User: The starting design is an antibody Fv: VH: QVQLVQSGAEVKKPGASVKVSCKAFGYTFTDHYIHWVRQAPGQGLEWVGWINPKHGVTNYAQKFQGRVTMTRDTSISTAYMELSRLRSDDTAVYYCARNAKGSPAIDIWGQGTMVTVSS VL: DIQMTQSPSSVSASVGDRVTIACRASESVGVYLNWYQQRPGKAPQLLIYAIDILQSGVPSRFSGSGSGTDFTLTINSLQPEDFATYYCQQAYKTPATFGGGTKLEIK
Its target is the Actinomycetes UPF0225 protein DZG00_07245: MTRLTPAAPWSTPDDDAWCPCTSGDPYGACCGPLHRGDARAPTAERLMRSRFAAYSRGDAAYLARSWHPSTRPEEIELDASVRWFRLTIHRTSLGGLDDATGVVDFEAAFRQGGERGSQREASRFVRHAGSWTYLDAL

In silico complex, binder last:
């Protein structure tokens, strides 16, 4: 029964574990520093990967703080029965080190109740106070 | 067409070293970690370590720390494993293998290199 | 290190049988559980990854299941070419440990 208190993440990978963003790198060399607040995502793609990993971990607090304030929901609902297991980045438009906006076209694969599915989305990202944030889906 | 081709069988005496090569074909060598896994005769699979060919960063199982060195030469798409101070219980087939892109699963294995250590 | 315990160590079965192989991890490995098939004298081959996703080219009679620490490989309608040793492996963190293997012999 989730309510008024932000839920703790379901898991926190060891830094030597493979990153849940499915980059093929260890968590400590990939999304870990971003989730801990030790670093900021340098590109929209890196933010997208960190948010996918946060969904996999059930890290609602990270999702909230990486969400643009104008579009952030009051409550972030995460479904522990959904297992995210692969992120494929198909294309990016802008979203680089010097850009103010970016679009990431990705496919996120999941399993739920023994059934396999995927979500294809082109998401908009914008800088807010110097940091990349998720804006919305196109 | 994607494959890993390893150097030939080696016979060594205790105390010696061996260096096994693993050449990659048909894919971007630096996009995949290379794992080394060994299998003693009649035994199961034992993970030795990995190397990230992009940066050369390695991780070794504790059992092999201080005796194993993994390297690569990106100009010829080749990974190497050197094991020193060999013992008779190092006799095994040594495999190189890569993980799939975006996955820690090992999808391509080399043919294996038999290393025999006999006194 | 995460220890992977496989059972049984060997099994004899007939063509057409259903065979189930168990694998237990000493701590949760999330979805990072793989199965490999190794035929005699050959390198291992990836069979299943992420618990239950069949590698390309793997027949549908193979299936994986489980979660967290307890996992199962099932072969429905065993075929002569399934004579092999099967290994589970956690790929959650290093060292990426394997189970001890299950040798499947066909009567």
């Amino acid at each position: 029964m989730t309510r008024l208190t932000p839920a703790a993440p379901w898991s926190t990978p060891d830094d030597d574990a493979w990153c849940p963003c499915t980059s093929g790198d260890p968590y400590g060399a990939c999304c870990g520093p971003l989730h801990r607040g030790d670093a900021r995502a340098p590109t929209a793609e890196r933010l997208m990967r960190s948010r996918f990993a946060a969904y996999s971990r059930g890290d609602a607090a990270y999702l909230a703080r990486s969400w643009h304030p104008s579009t952030r929901p009051e409550e972030i609902e995460l479904d522990a029965s959904v297992r995210w297991f692969r992120l494929t980045i198909h294309r990016t438009s802008l979203g680089g080190l010097d850009d103010a906006t970016g679009v990431v076209d990705f496919e996120a694969a999941f399993r739920q109740g023994g059934e396999r599915g995927s979500q294809r989305e082109a998401s908009r990202f914008v800088r807010h106070a110097g940091s990349w944030t998720y804006l919305d889906a196109l | 067409q994607v494959q890993l081709v390893q150097s030939g069988a080696e016979v060594k005496k205790p105390g010696a070293s061996v260096k096994v090569s693993c050449k990659a074909f048909g894919y971007t060598f630096t996009d995949h970690y290379i794992h080394w896994v060994r299998q003693a005769p009649g035994q199961g699979l034992e993970w030795v370590g990995w190397i990230n060919p992009k940066h050369g960063v390695t991780n070794y199982a504790q059992k092999f720390q201080g005796r194993v060195t993994m390297t690569r030469d990106t100009s010829i798409s080749t990974a190497y494993m050197e094991l020193s101070r060999l013992r008779s219980d190092d006799t095994a087939v040594y495999y190189c293998a890569r993980n799939a892109k975006g996955s820690p699963a090992i999808d391509i294995w080399g043919q294996g290199t038999m290393v025999t250590v006999s006194s | 290190d995460i220890q992977m315990t496989q059972s049984p160590s060997s099994v004899s079965a007939s063509v057409g049988d259903r065979v189930t192989i168990a694998c237990r991890a000493s701590e949760s490995v999330g979805v990072y559980l793989n199965w490999y098939q190794q035929r005699p004298g050959k390198a291992p081959q990836l069979l299943i990854y992420a618990i239950d996703i069949l590698q390309s080219g793997v027949p549908s009679r193979f299936s994986g299941s489980g979660s967290g620490t307890d996992f199962t490989l099932t072969i429905n309608s065993l075929q002569p070419e399934d004579f092999a040793t099967y290994y589970c492996q956690q790929a959650y963190k290093t060292p990426a440990t394997f189970g001890g293997g299950t040798k499947l012999e066909i009567k």
How does the Fv sit on it?

Advisor: All structures here are predicted, and every verdict on binding is computed from them rather than measured. Numbering is sequential along each chain, with binder residues marked VH or VL.

VH Y33 and VH P104 rest against W18 in a target loop, while VL A91 and VL Y92 hydrogen-bond to it through their backbones. VL K93 forms a salt bridge with target D14. On the target's strands, VL D52 pairs with R83 and R111, and VL I53 lies against F85, R111 and R116.

User: Would VL Y92G be a step backward for this binder?

Advisor: No, the prediction is more like standing still. Glycine loses the backbone hydrogen bond to target W18 and only grazes A17, which also loses its packing with VL K93. The contacts don't explain why this costs so little. The starting design stays.

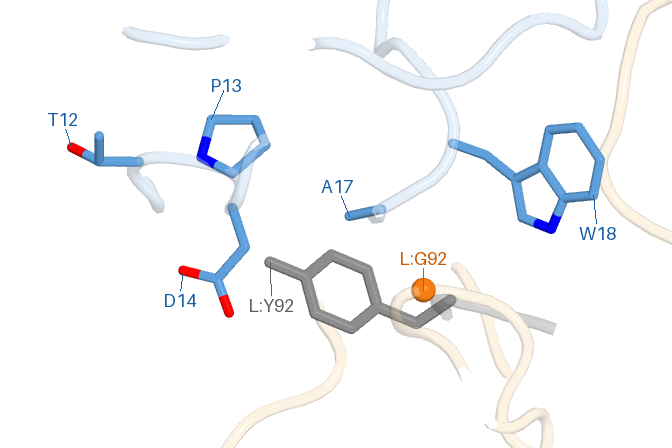
VL Y92G is shown with the old side chain gray, the new residue orange, and target residues including A17 and W18 blue. In every panel, a dashed line is a polar contact in that particular model; the discussion ignores those that don't recur across predictions.

User: Say what VL A50R does to the interaction with the target.

Advisor: It loosens the predicted interaction and is dropped. Alanine makes no steady target contact, and with arginine the complex cannot be placed reliably. A long, positive side chain may be unwelcome near the target's arginine-rich strands.

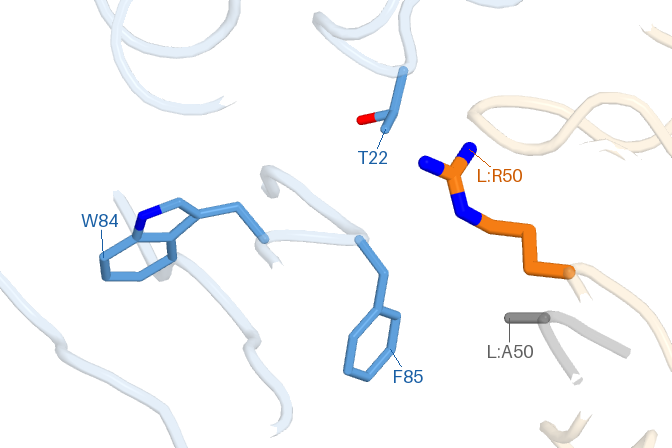
VL A50R is shown with target T22, W84 and F85.

User: Would VL D52W be considered an affinity-maturing change?

Advisor: No, it is predicted to erode affinity, so aspartate stays. Tryptophan cannot replace the salt bridges to target R83 and R111. That is a plausible cause, though the variant's pose is uncertain.

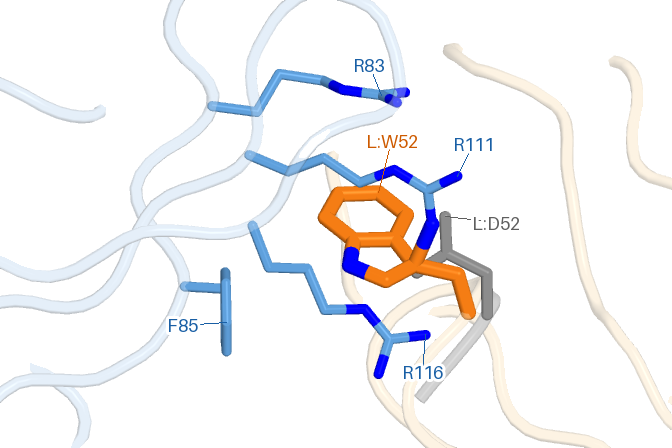
VL D52W is shown with target R83, F85, R111 and R116.

User: Does VL Y32R improve binding, or is it a liability?

Advisor: It's a predicted liability and is not kept. Tyrosine only brushes target W18, C19 and P20, and arginine gives no dependable pose. The added charge may matter more than those light contacts.

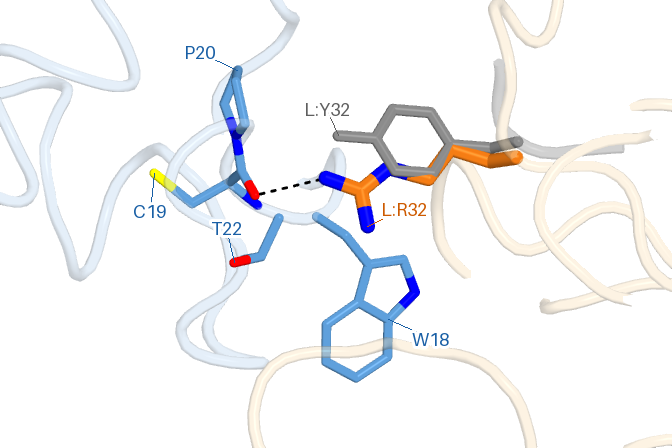
VL Y32R is shown with target W18, C19, P20 and T22.

User: Would the VH P104V variant be a stronger or a weaker candidate for binding?

Advisor: Weaker, by prediction, so proline stays. Proline packs against target W18, while valine leaves the binding mode unresolved. The proline ring may help shape CDR-H3 in this design.

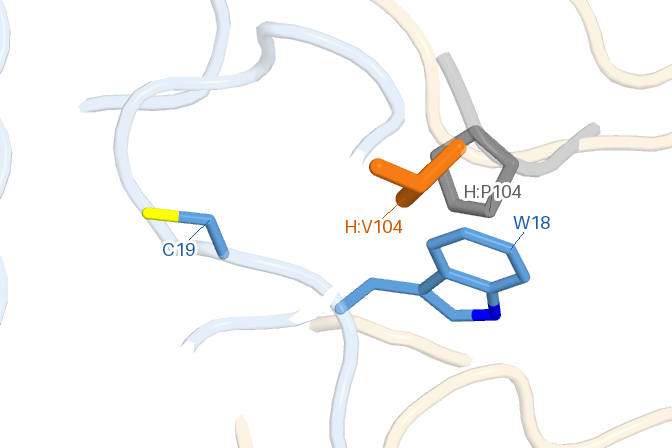
VH P104V is shown with target W18 and C19.

User: Would VH G102N be a step backward?

Advisor: No, a predicted step forward, giving the best design so far. Glycine hardly reaches target T22, whereas asparagine packs against R86 on a target strand. That reach may outweigh the loss of packing between VH Y33 and target W18.

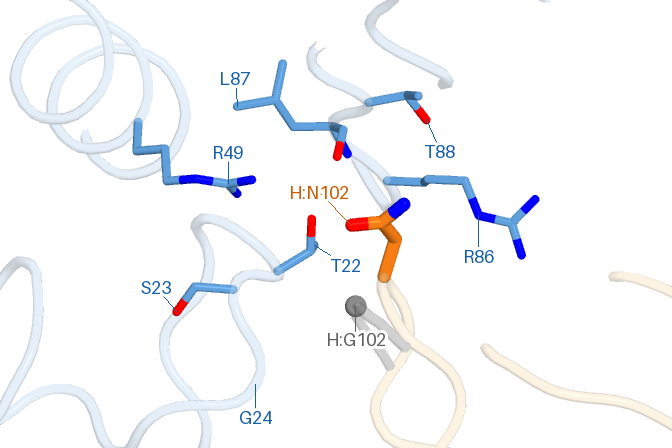
VH G102N is shown with target residues including T22, R86 and T88.

User: Say what VH P104L does to that design's interaction.

Advisor: It loosens the modelled interaction and is set aside. Leucine keeps proline's contact with target W18 and adds T22, so the contacts alone don't explain the decline.

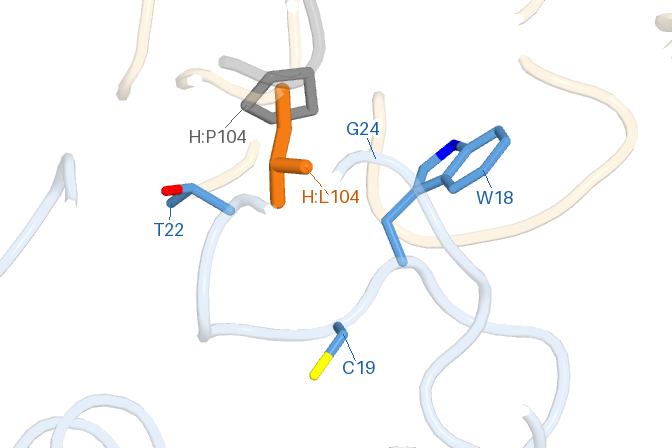
VH P104L is shown with target W18, C19, T22 and G24.

User: Would VL Y32L count as affinity-maturing?

Advisor: No, predicted affinity stays flat, and tyrosine is retained. Either residue only skims target W18. Elsewhere, gains and losses may cancel: VH N99 gains a hydrogen bond to the backbone of target G24, for example, while VH Y33 loses its bond to target D25.

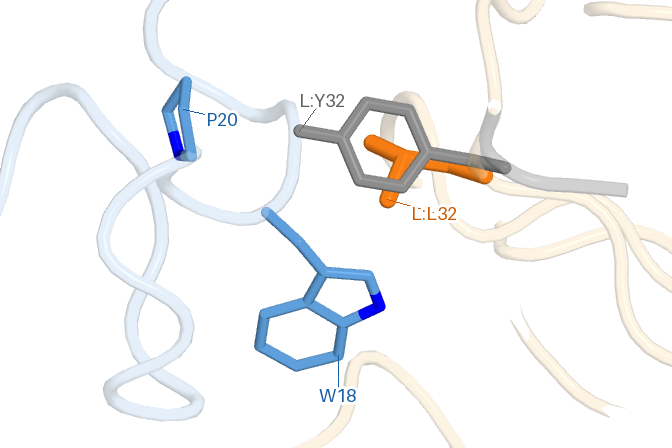
VL Y32L is shown with target W18 and P20.

User: Does VH N99F improve binding, or is it a liability?

Advisor: It improves predicted binding and joins VH G102N in the best design so far. Asparagine scarcely meets target W18, but phenylalanine packs against both W18 and G24. An aromatic ring probably suits the broad tryptophan surface and the exposed backbone at glycine. VH Y33 also gains contact with target P26, and VH N102 a backbone hydrogen bond with target T22.

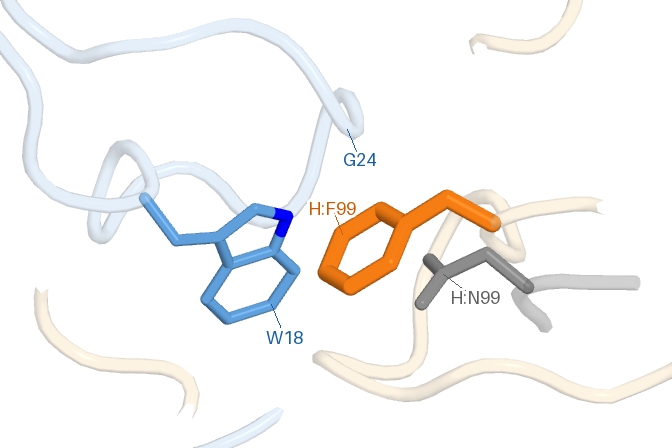
VH N99F is shown with target W18 and G24.

User: Would the VH P104M variant be a stronger or a weaker candidate?

Advisor: Weaker, the prediction suggests, so it is dropped. Methionine keeps contact with target W18 and reaches G24, but VH F99 loses its own contact with G24, and VH N102 its bond to target T22. The longer side chain may be displacing its neighbours.

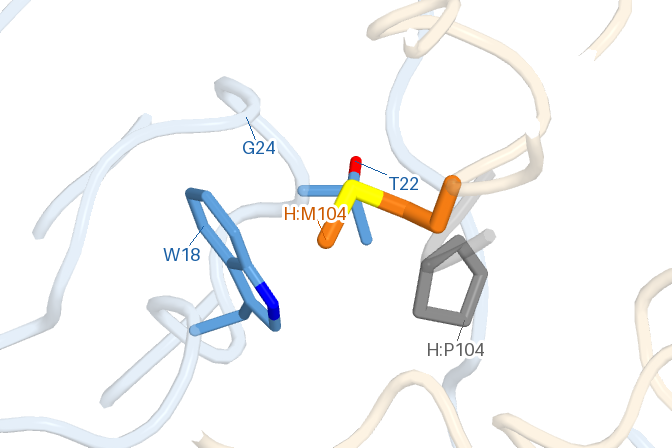
VH P104M is shown with target W18, T22 and G24.

User: Would VH N102G be a step backward?

Advisor: No, computed binding stands about still. Glycine gives up the packing against target R86 but keeps the backbone bond to T22, which needs no side chain. Asparagine is carried forward, though it seems dispensable with VH F99 present.

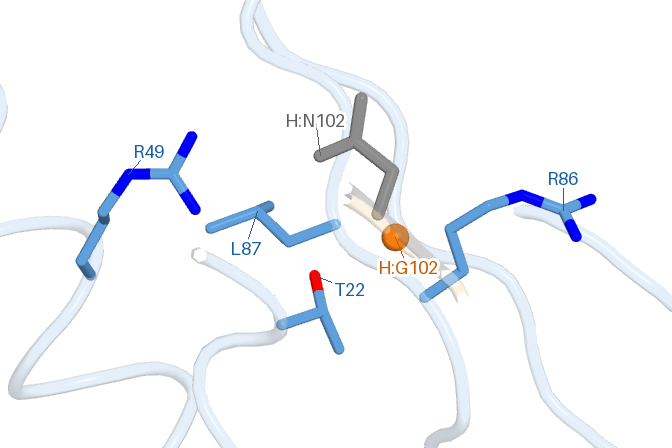
VH N102G is shown with target T22, R49, R86 and L87.

User: Say what VL V31D does to the interaction.

Advisor: It greatly tightens the predicted interaction and enters the best design so far. Valine simply rests against target R83. Aspartate packs against target R83 and F85 and forms salt bridges with R83 and R111, so matching this patch's positive charge is the likely benefit.

Target F85 also gains packing from VL A50 and a hydrogen bond to its backbone from VL Y32, while VH H35 meets target W18. The losses include the salt bridge from VL D52 to target R83.

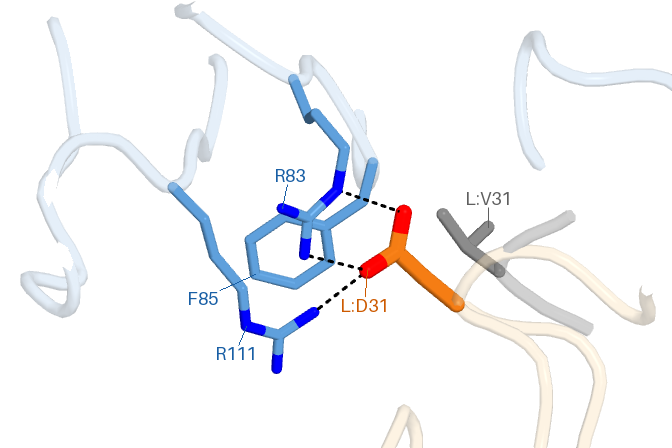
VL V31D is shown with target R83, F85 and R111.

User: On that background, would VH N102G mature affinity?

Advisor: No, expected affinity stays flat, and asparagine remains. Here it only brushes target T22, R86, L87 and T88, while glycine makes a backbone hydrogen bond with T22. Again the side chain appears to add little.

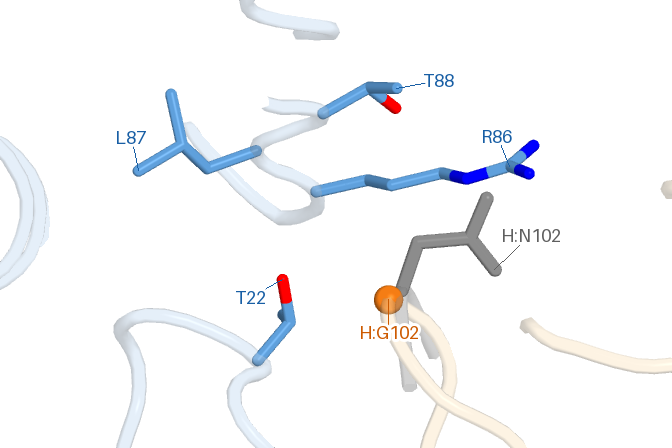
VH N102G is shown with target T22, R86, L87 and T88.

User: Does VL K93Y improve binding, or is it a liability?

Advisor: It's a liability in the prediction, so lysine stays. Lysine forms a salt bridge with target D14 and lies against A17, while tyrosine hardly reaches either. VL T94 and VL A96 also lose their packing with target W18. Despite some new contacts elsewhere, this acidic stretch seems to prefer a positive partner.

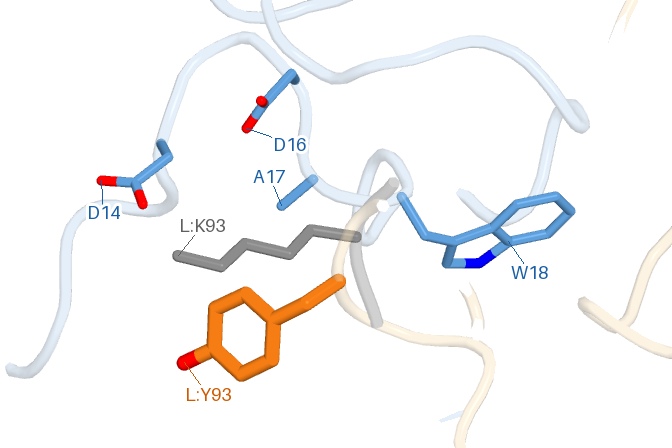
VL K93Y is shown with target D14, D16, A17 and W18.

User: Would VH P104L on the best design so far make a stronger or a weaker candidate?

Advisor: Stronger, as modelled, and it is kept. Proline now only grazes target T22, whereas leucine packs against it, and VH K101 gains contact with target S23. In exchange, VH Y33 comes off target P26 and VH F99 off target G24.

The same edit was unfavorable before VH N99F and VL V31D were present. They may shift the fit to suit leucine, but no variant separates their roles in that.

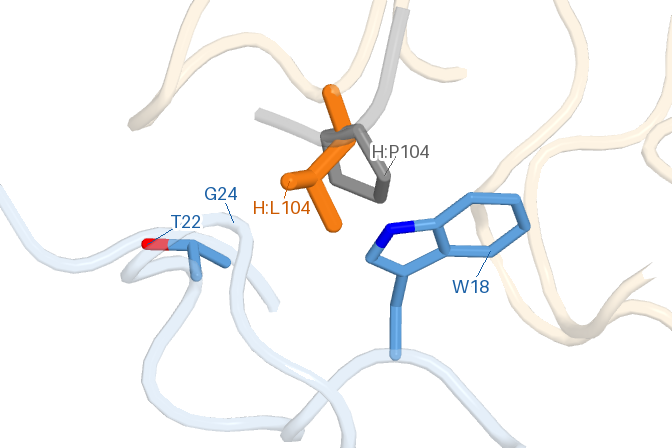
VH P104L is shown with target W18, T22 and G24.

User: Would VH L104V be a step backward?

Advisor: Yes, predicted binding worsens sharply, so leucine stays. Valine keeps contact with target T22 and adds W18, but VH H35, VH K101 and VH N102 lose their packing with target W18, S23 and T88, respectively. Its short, beta-branched side chain may distort CDR-H3, although with other contacts forming at W18, the size of the drop is not fully explained.

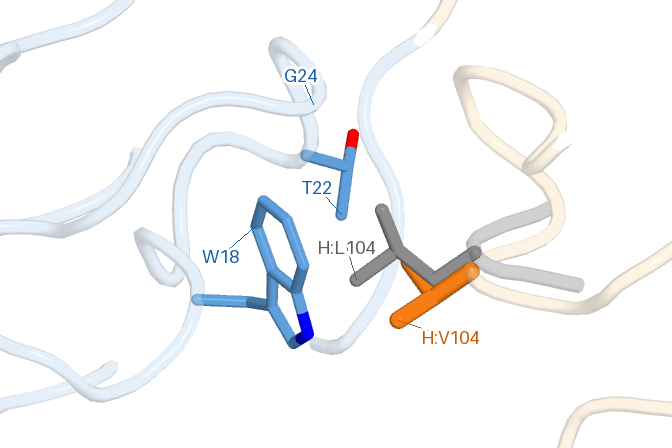
VH L104V is shown with target W18, T22 and G24.

User: Which design ranks best overall?

Advisor: The one with VH N99F/G102N/P104L and VL V31D, which has a confidently modelled interface and is predicted to bind far better than the start. Its sequence is: VH: QVQLVQSGAEVKKPGASVKVSCKAFGYTFTDHYIHWVRQAPGQGLEWVGWINPKHGVTNYAQKFQGRVTMTRDTSISTAYMELSRLRSDDTAVYYCARFAKNSLAIDIWGQGTMVTVSS VL: DIQMTQSPSSVSASVGDRVTIACRASESVGDYLNWYQQRPGKAPQLLIYAIDILQSGVPSRFSGSGSGTDFTLTINSLQPEDFATYYCQQAYKTPATFGGGTKLEIK

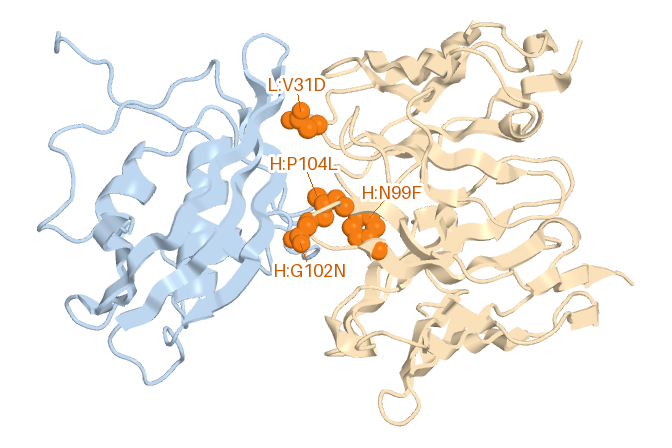
The whole final complex is shown with the target pale blue, the binder pale orange, and side chains that differ from the start as orange spheres.

User: What does this target want from a binder?

Advisor: The predictions favor matched charges: aspartates at VL 31 and VL 52 facing the target's R83, R111 and R116 patch, and lysine at VL 93 facing target D14. On the target's loop, they favor an aromatic ring at VH 99 against W18 and, with the other edits in place, leucine at VH 104 against T22. VH Y33 at target D25 and VL I53 at target F85 also make contact, though no variant tests them.

There is some latitude, since glycine is tolerated at VL 92, leucine at VL 32, and either glycine or asparagine at VH 102 once VH F99 is present. The predictions disfavor arginine at VL 32 or VL 50, aromatic replacements for the charges at VL 52 and VL 93, and valine or methionine at VH 104.